How does a binder grip a few exposed hydrophobic side chains when they are surrounded by charge? That was the problem posed by this site on a bacterial two-component response regulator, where a tryptophan, an isoleucine and a methionine lay among mostly acidic neighbours.

Target sequence: MSKAKIMIVEDEWITAEDIKMRLQALGYTVSSPASTGKEAIQKAKEDKPDLVLMDIVLKGEMDGIEAASQIHTCLDIPIIYLTAYADEKILDRAKITKPSGYIVKPFIDEDLKIAIEIALYKHKSEKERKD

Starting design, an 80-residue minibinder: SPLERRRRERRRQKLLVKLLKQKYKSDIANAKSAKERKRIRRAHIRQTDYLLKSAQYFTPEELKKLKAFRKAVKEALEAD

The two are predicted to dock like this:
């Protein structure tokens, strides 16, 4: 069984808990969730998750796109964005960061599993090719 | 299986509703100001709407109960 460690970045408590329960049911390990962009960066450094699920919209000064960019650049961790309805400008900014995937809220467990497994596979393949 | 997935989904949904209500009651009991109570009530309404939107397997009775609790919280927000 894969024990890939997933970090959730989501500022709504019930949404984070819902995603956590779904991930655990799918067999993933869930690291300590973060509710702000700055917290996400710090916890990613500490916990070193295999993948981050990043809500695009976060409260505070740093949005999810800025946080994802730093986590990807500094820590080489694949990012999947969570989105409800993002306007075209937000989506354009997200595309530039070249995320490993997008998941539209609301979602089903299969959407979560498929996106995560593809992202992890691509990231592993990219690392092996560079080596 | 599809049947086991449905059962698992229902258990999760019921637990999330329980946890949301428990957190609301605790947060309200510990609130120190009218401003804090308004924040808690607004947060509860947003989070209830998330569950109503994302849940697939509520019975009509469960939906009615959840919506009734939401309505009570909204009325309290407007009164505060």
């Amino acid at each position: 069984m894969s024990k890939a460690k997933i970090m959730i970045v989501e500022d709504e408590w019930i949404t984070a808990e819902d995603i956590k329960m779904r991930l655990q049911a799918l067999g993933y390990t869930v690291s300590s969730p973060a509710s702000t962009g700055k917290e996400a960066i710090q916890k990613a450094k500490e916990d070193k998750p295999d993948l981050v699920l990043m809500d695009i919209v976060l409260k505070g000064e740093m949005d999810g796109i800025e946080a994802a960019s730093q986590i990807h650049t500094c820590l080489d961790i694949p990012i999947i964005y969570l989105t409800a309805y993002a306007d075209e400008k937000i989506l354009d900014r997200a595309k530039i960061t070249k995320p490993s995937g997008y998941i539209v809220k609301p979602f089903i467990d299969e959407d979560l599993k498929i996106a995560i497994e593809i992202a992890l596979y691509k990231h592993k393949s990219e690392k092996e090719r560079k080596d | 299986s599809p049947l086991e997935r449905r059962r698992r989904e229902r258990r999760r949904q019921k637990l999330l509703v329980k946890l949301l209500k428990q957190k609301y009651k605790s947060d309200i009991a510990n609130a120190k100001s009218a401003k804090e109570r308004k924040r808690i009530r607004r947060a509860h309404i947003r989070q209830t709407d998330y569950l109503l939107k994302s849940a697939q397997y509520f019975t009509p009775e469960e939906l009615k109960k959840l919506k009734a609790f939401r309505k009570a919280v909204k009325e309290a927000l407007e009164a505060d």

The binder met the site with two helices. On the first, R12 formed a salt bridge with target D18, L16 lay across target I14, E17, D18 and M21, and K23 rested on target W13. On the second, Q47, Y50 and L51 gathered around target I14, while R46 paired with target E12.

All the structures and effects that follow were computed, and none was measured by experiment. Each mutant was made from the working design, the best up to that point, and compared with it.

## Mutant 1: R12Q/L19Y

With R12Q/L19Y, predicted affinity fell sharply, and the starting design stayed. In the binder's first helix, glutamine 12 still touched target M21 but gave up arginine's salt bridge to D18 and its contact with R22. Tyrosine 19 settled against target W13 and M21, which leucine had only grazed. Binder Q47 also lost its hydrogen bond to the target's I14 backbone. The added packing apparently did not compensate, though neither mutation could be blamed alone.

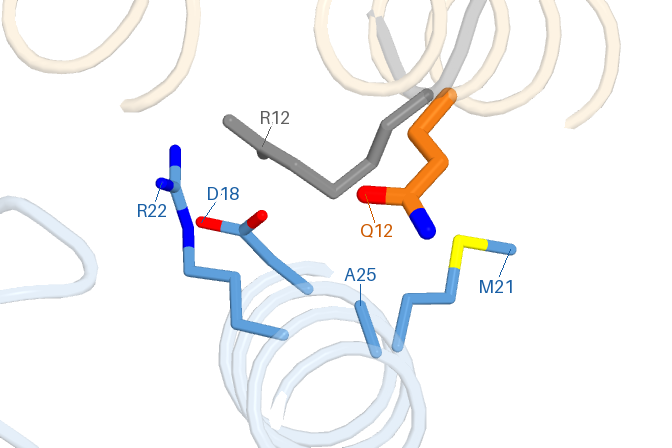
R12Q near target D18, M21, R22 and A25, with the old side chain in gray, the new one in orange and target residues in blue. Only one of the repeated predictions is pictured each time, with dashes for its possible hydrogen bonds; the text counts only contacts that most of the models share.

## Mutant 2: K65N

K65N left predicted affinity essentially unchanged and was not adopted. The position lay on the binder's third helix, where neither lysine nor asparagine made lasting contact with the target.

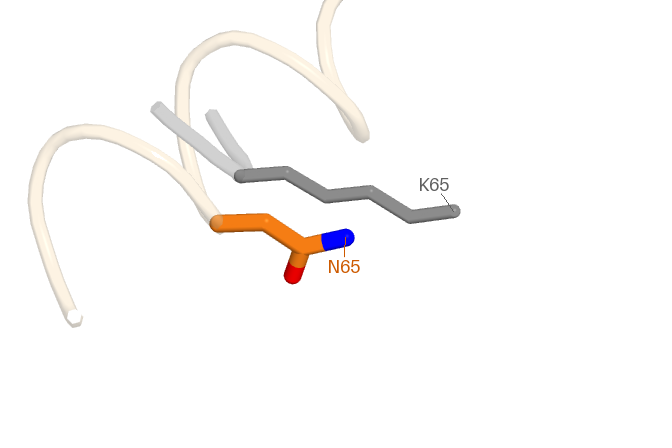
K65N, with no target residue near enough to draw.

## Mutant 3: R8F/K53M

Predicted affinity fell with R8F/K53M, so the pair was dropped. Phenylalanine 8 leaned on target A25, which arginine had hardly reached, while binder position 53 stayed clear of the target. Binder Q47 again lost its hydrogen bond. An alanine offers an aromatic ring little surface, so the new contact may have been worth little.

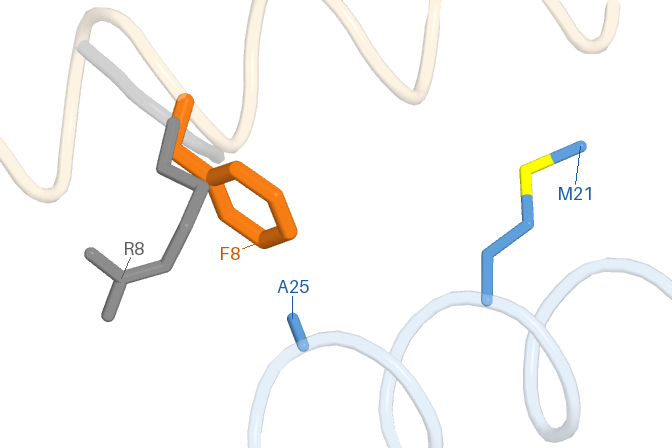
R8F beside target M21 and A25.

## Mutant 4: L15R/Q47A

L15R/Q47A raised predicted affinity and became the working design. Arginine 15 only brushed target M21, where leucine had packed. On the second helix, alanine 47 gave up glutamine's hydrogen bond to the target's I14 backbone, yet touched both W13 and I14. That bond was evidently dispensable, and a small side chain may have let the helix sit closer to the hydrophobic pair.

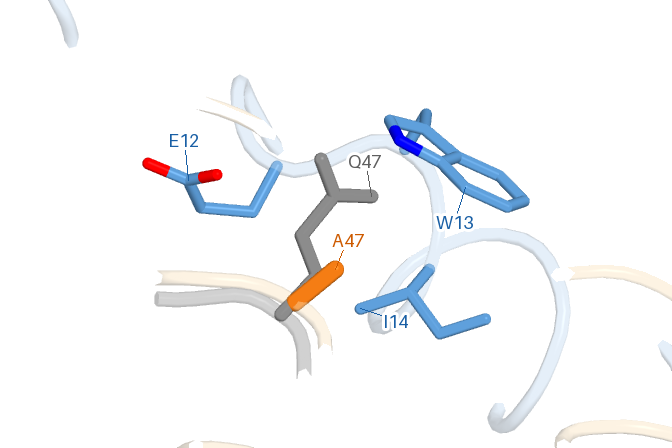
Q47A with target E12, W13 and I14.

## Mutant 5: R12Y

Predicted affinity rose again with R12Y, which was carried forward. Arginine had paired with target D18, but at the price of lying near the positive R22. Tyrosine kept the packing on target M21 and R22 and reached D109, with which it formed a hydrogen bond. Binder R8 also gained a salt bridge to target E110. A neutral ring with a polar tip seemed well suited to this mixed surface.

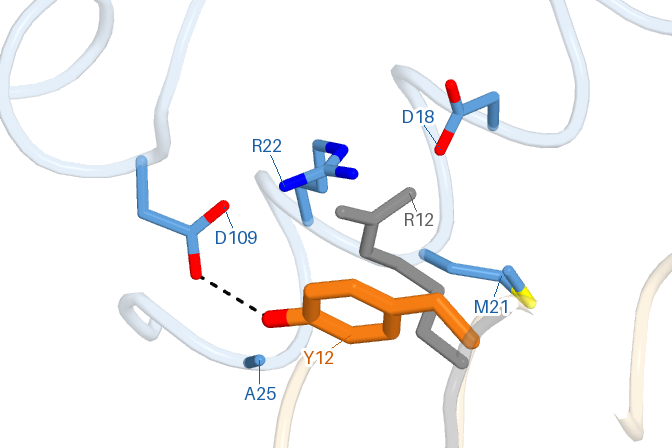
R12Y among target D18, M21, R22, A25 and D109.

## Mutant 6: R15L

The reversion R15L made no real difference to predicted affinity, and arginine stayed. Both side chains now lay against target M21. New contacts from binder R8 to target D109 and from binder H44 to target W13 brought no benefit. This indifference at position 15 suggested that Q47A had supplied the gain in mutant 4.

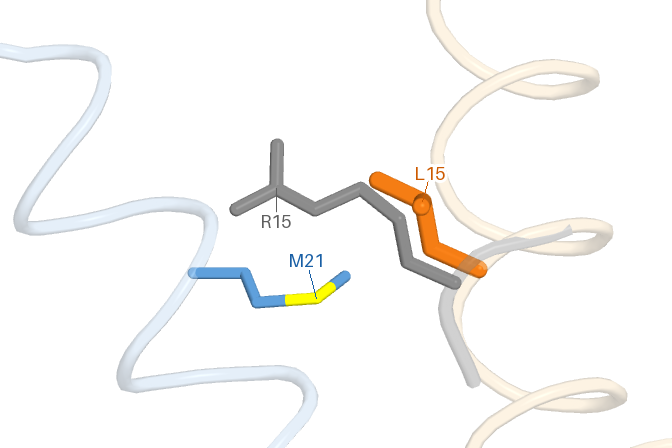
R15L next to target M21.

## Mutant 7: E9R/Y12I/A47V

E9R/Y12I/A47V sent predicted affinity steeply down and was discarded. Binder E9 had by now formed a salt bridge with target R22, and arginine put a like charge there instead. Isoleucine 12 kept target M21 and R22 but lost D109. Valine 47 still touched target W13 and I14, while packing disappeared between binder L20 and target W13, and between binder R46 and target E12. Any of these changes could have contributed.

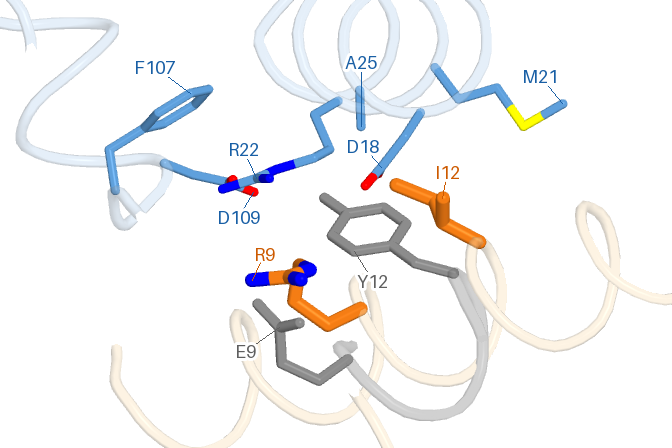
Y12I and E9R with target D18, M21, R22, A25, F107 and D109.

## Mutant 8: P2A/K14L/K65N

For P2A/K14L/K65N, predicted affinity rose, and this became the working design. None of these binder positions touched the target steadily, before or after. Binder H44 gained packing on target W13, but that had also happened in mutant 6 without benefit, so the contacts did not explain the result. Alanine and leucine both favor helices and might have steadied the first one.

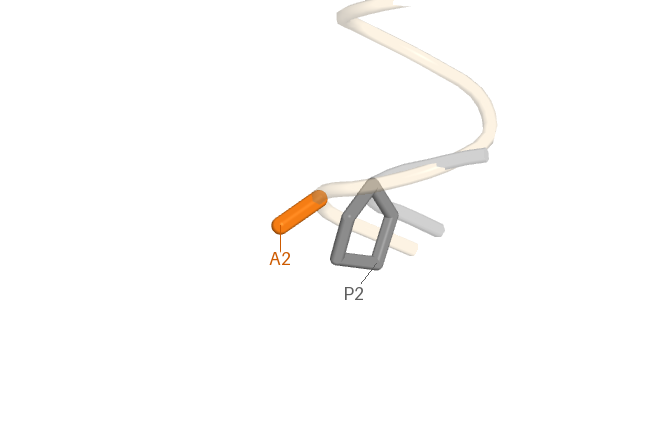
P2A, with no target residue within drawing distance.

## Mutant 9: L16V/A43V/Y50N

Predicted affinity plunged with L16V/A43V/Y50N, and the mutant was rejected. No reliable binding arrangement emerged, so its contacts could not be read. Previously, binder L16 had spanned target I14, E17, D18 and M21, and binder Y50 had covered target I14, T15 and D18, hydrogen-bonding to the last. Binder A43 had merely skimmed target W13. Shrinking two central side chains together plausibly removed too much of the interface.

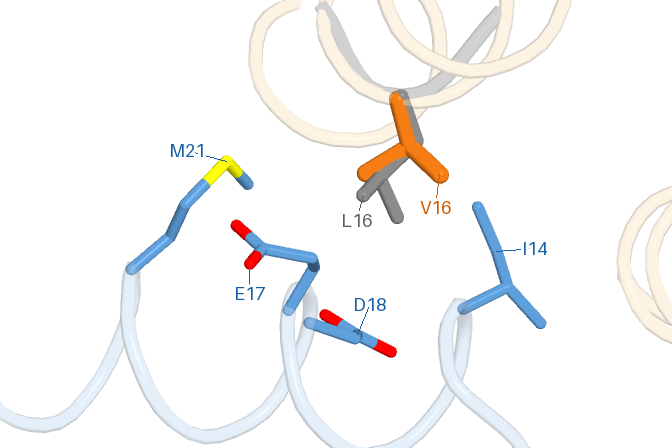
L16V laid onto the earlier design's pose, near target I14, E17, D18 and M21.

## Mutant 10: A47L

A47L alone produced a large fall in predicted affinity, so alanine remained. Leucine still touched target W13 and I14, but its neighbours suffered: binder L20 and H44 came off W13, and binder R46 stopped packing on target E12. The extra bulk probably acted as a wedge, consistent with the similar losses around valine in mutant 7.

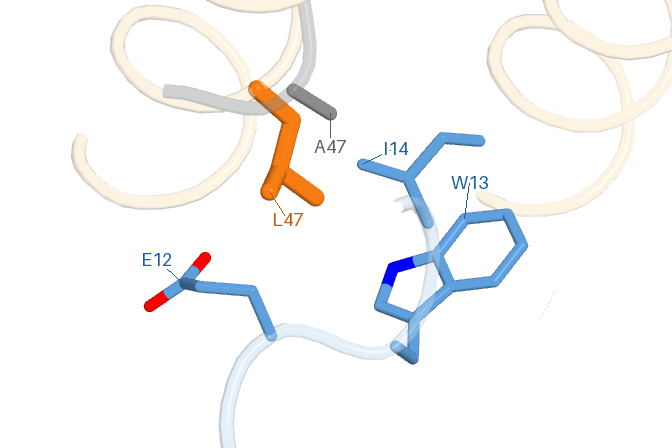
A47L against target E12, W13 and I14.

## Mutant 11: E9Q/R46K

E9Q/R46K lowered predicted affinity and was set aside. Glutamine 9 traded the salt bridge with target R22 for hydrogen bonds to R22 and D109, and touched I108. Lysine 46 lost arginine's packing and salt bridge with target E12, yet remained near the like charge of target K59. The lost ion pairs were the likely cost, in unknown shares.

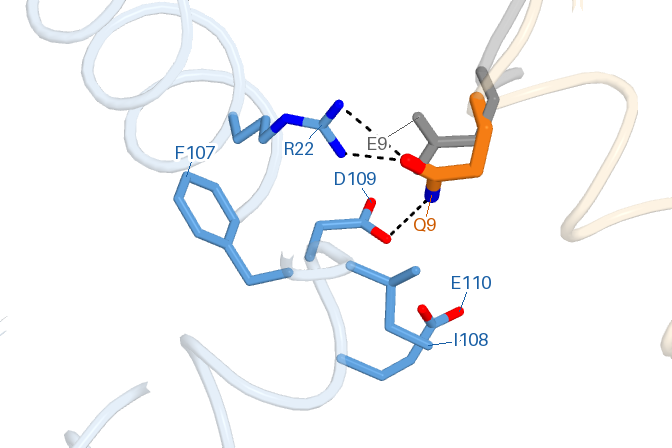
E9Q among target R22, F107, I108, D109 and E110.

## Mutant 12: E9D/L20A/K23S

A steep fall in predicted affinity followed E9D/L20A/K23S, which went no further. Aspartate 9 kept its charge but lost target R22. Alanine 20 touched target I14 instead of W13, and serine 23 scarcely reached W13, where lysine had packed. The binder shifted, and its Y12 left target M21 and R22 for P106. The shorter side chains seemed unable to hold the original position.

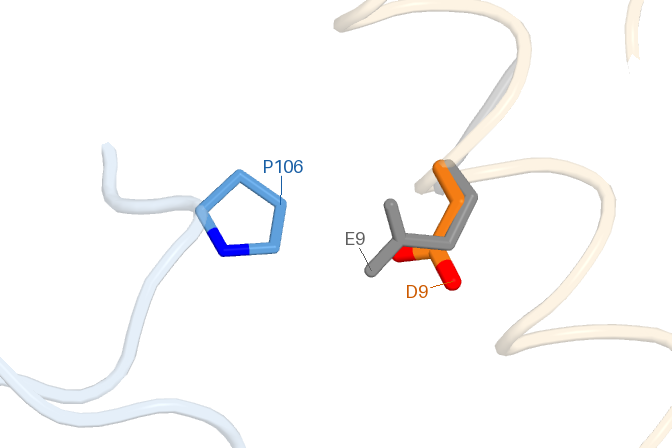
E9D near target P106, with the old binder laid onto the new pose.

## Mutant 13: R8I/L51F

With R8I/L51F, predicted affinity dropped heavily, and neither mutation was kept. Binder R8 had been forming salt bridges with target D109 and E110, whereas isoleucine lay on P106. Phenylalanine 51, despite its size, made only glancing contact with target I14, where leucine had packed. The binder moved, separating its E9 from target R22 and its Y12 from target M21. Either mutation might have dislodged it.

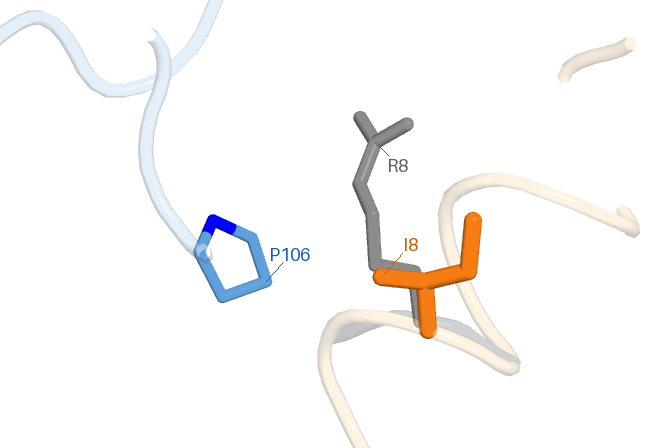
R8I beside target P106, with the old binder superimposed on the new pose.

## Mutant 14: Y12V

Y12V reduced predicted affinity, so tyrosine was retained. Valine barely reached target D18 and R22, and both the packing on M21 and the hydrogen bond to D109 vanished. This single mutation suggested that hydrophobicity without reach was not enough here.

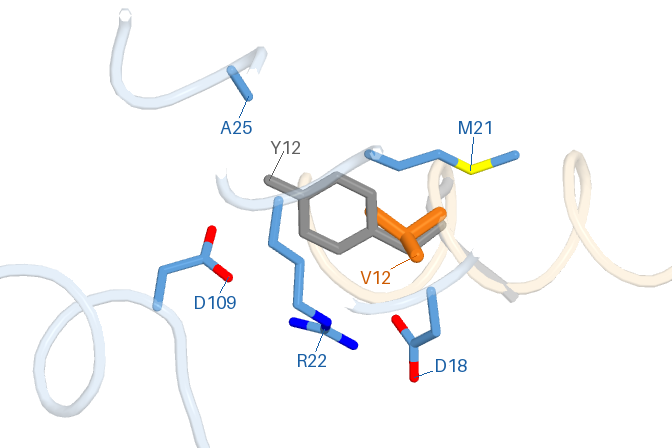
Y12V facing target D18, M21, R22, A25 and D109.

## Mutant 15: E9L/Y12E/L20Q

Predicted affinity fell a long way with E9L/Y12E/L20Q, leaving the working design in place. Leucine 9 touched target R22 but could not pair with its charge. Glutamate 12 held on to target M21 alone and brought a negative charge to an already acidic area. Glutamine 20 touched target W13 and I14, putting a polar group where leucine had met the tryptophan. Each was a plausible mismatch.

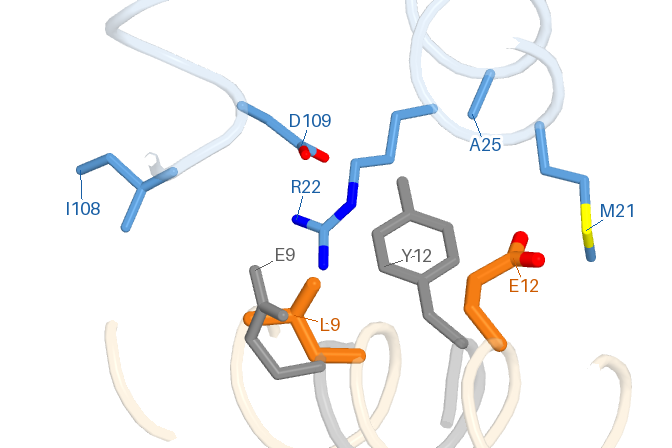
Y12E and E9L with target M21, R22, A25, I108 and D109.

## Mutant 16: R8A/A43L

R8A/A43L brought predicted affinity down and was not carried forward. Leucine 43 made fuller contact with target W13 than alanine had, but alanine 8 lost the salt bridges to target D109 and E110. The binder shifted much as in mutant 13, its Y12 moving from target M21 to P106. Both mutants lacked R8, hinting that it helped locate the first helix.

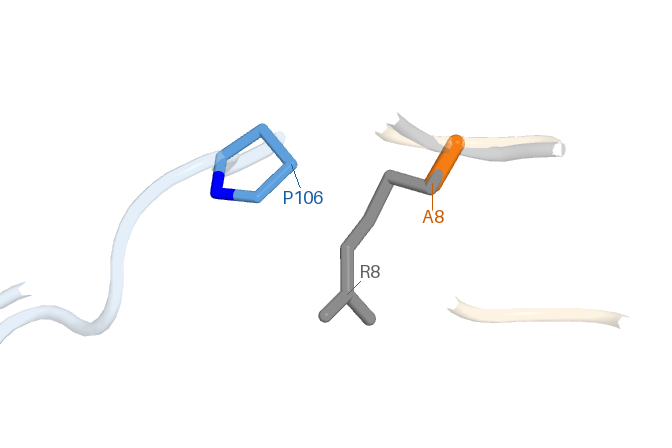
R8A near target P106, with the old binder overlaid on the new pose.

## Mutant 17: R5Y/Y12W/Y50L

Under R5Y/Y12W/Y50L, predicted affinity declined, and the mutant was passed over. The binder docked differently. Tyrosine 5 lay on target Y85 and P106, whereas arginine had only skirted E110. Tryptophan 12 left target M21, R22 and D109 for T15, K105, P106 and F107, with a hydrogen bond to D18. Leucine 50 met target E12 instead of I14, T15 and D18. The new aromatic contacts apparently did not repay those abandoned.

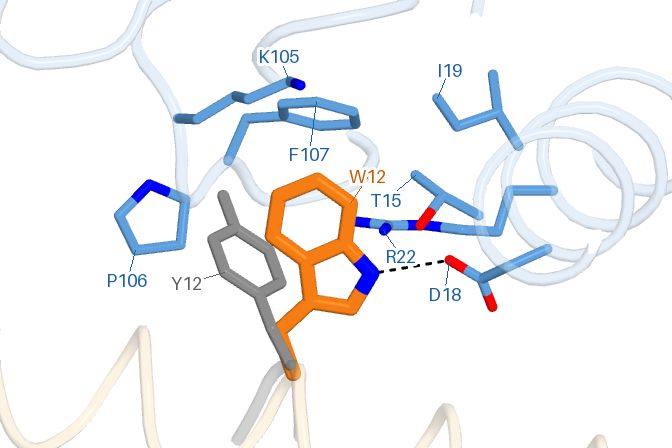
Y12W near target T15, D18, K105, P106 and F107, with the old binder laid onto the new pose.

## Mutant 18: R15K

Predicted affinity held about level with R15K, and the working design stood. Lysine lay against target M21 just as arginine and leucine had, suggesting that a stretch of aliphatic side chain sufficed, charged or not.

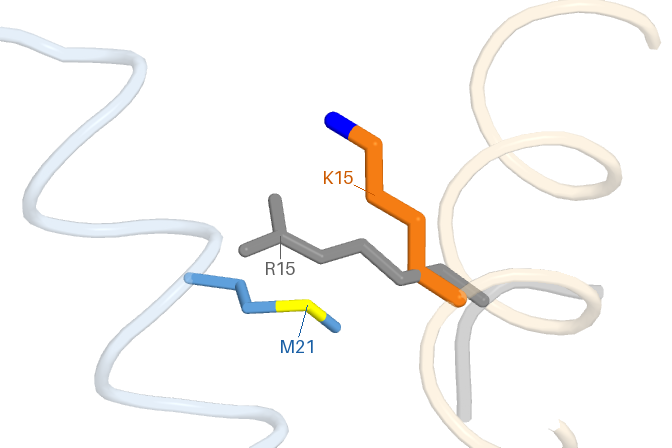
R15K alongside target M21.

## Mutant 19: L51Q

L51Q cut predicted affinity severely and was rejected. Glutamine all but lost the contact leucine had made with target I14. The binder shifted, its E9 leaving target R22 and its Y12 leaving target M21, and a new salt bridge from binder R15 to target D18 did not rescue it. With phenylalanine also fitting poorly in mutant 13, the position appeared to need both the right shape and a nonpolar surface.

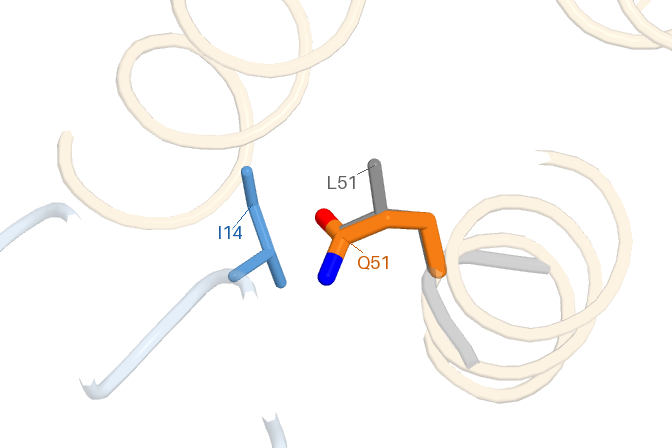
L51Q by target I14, with the old binder superimposed on the new pose.

## What this target wants

The best design was mutant 8, carrying P2A/R12Y/K14L/L15R/Q47A/K65N relative to the start. Its predicted affinity was far higher than the starting design's, and its interface was modelled with confidence.

Final sequence: SALERRRRERRYQLRLVKLLKQKYKSDIANAKSAKERKRIRRAHIRATDYLLKSAQYFTPEELKNLKAFRKAVKEALEAD

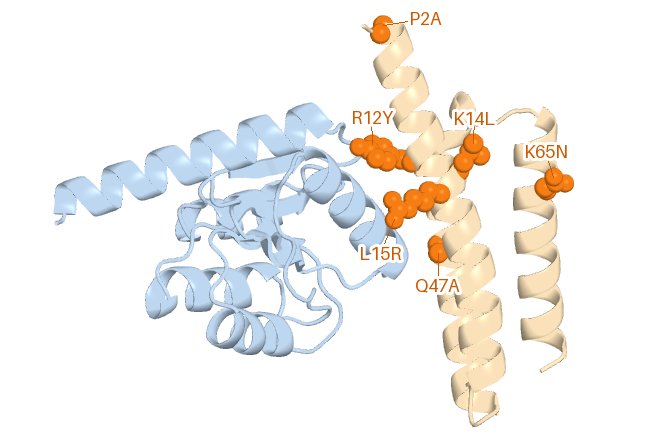
The whole final complex, with the target in pale blue, the binder in pale orange and the side chains that differ from the start as orange spheres.

The predictions favored a close-fitting cover over target W13, I14 and M21, with matched charges around it. The clearest evidence came from single mutations in the binder: position 47 did best with a small alanine, position 51 with leucine against target I14, and position 12 with a tyrosine spanning target M21, R22 and D109. Position 15 accepted leucine, arginine or lysine.

Other preferences rested on combined mutations and were less certain. They favored keeping binder L16 and Y50 across target I14 and D18, and binder L20 and K23 on target W13. At the rim, they favored pairing binder R8 with target D109 and E110, binder E9 with target R22, and binder R46 with target E12.

The predictions argued against bulk at binder position 47, a polar side chain at 51, a short one at 12, and giving up those rim charges. They also disfavored sliding toward target P106, where new contacts never made up for the grip lost on target M21.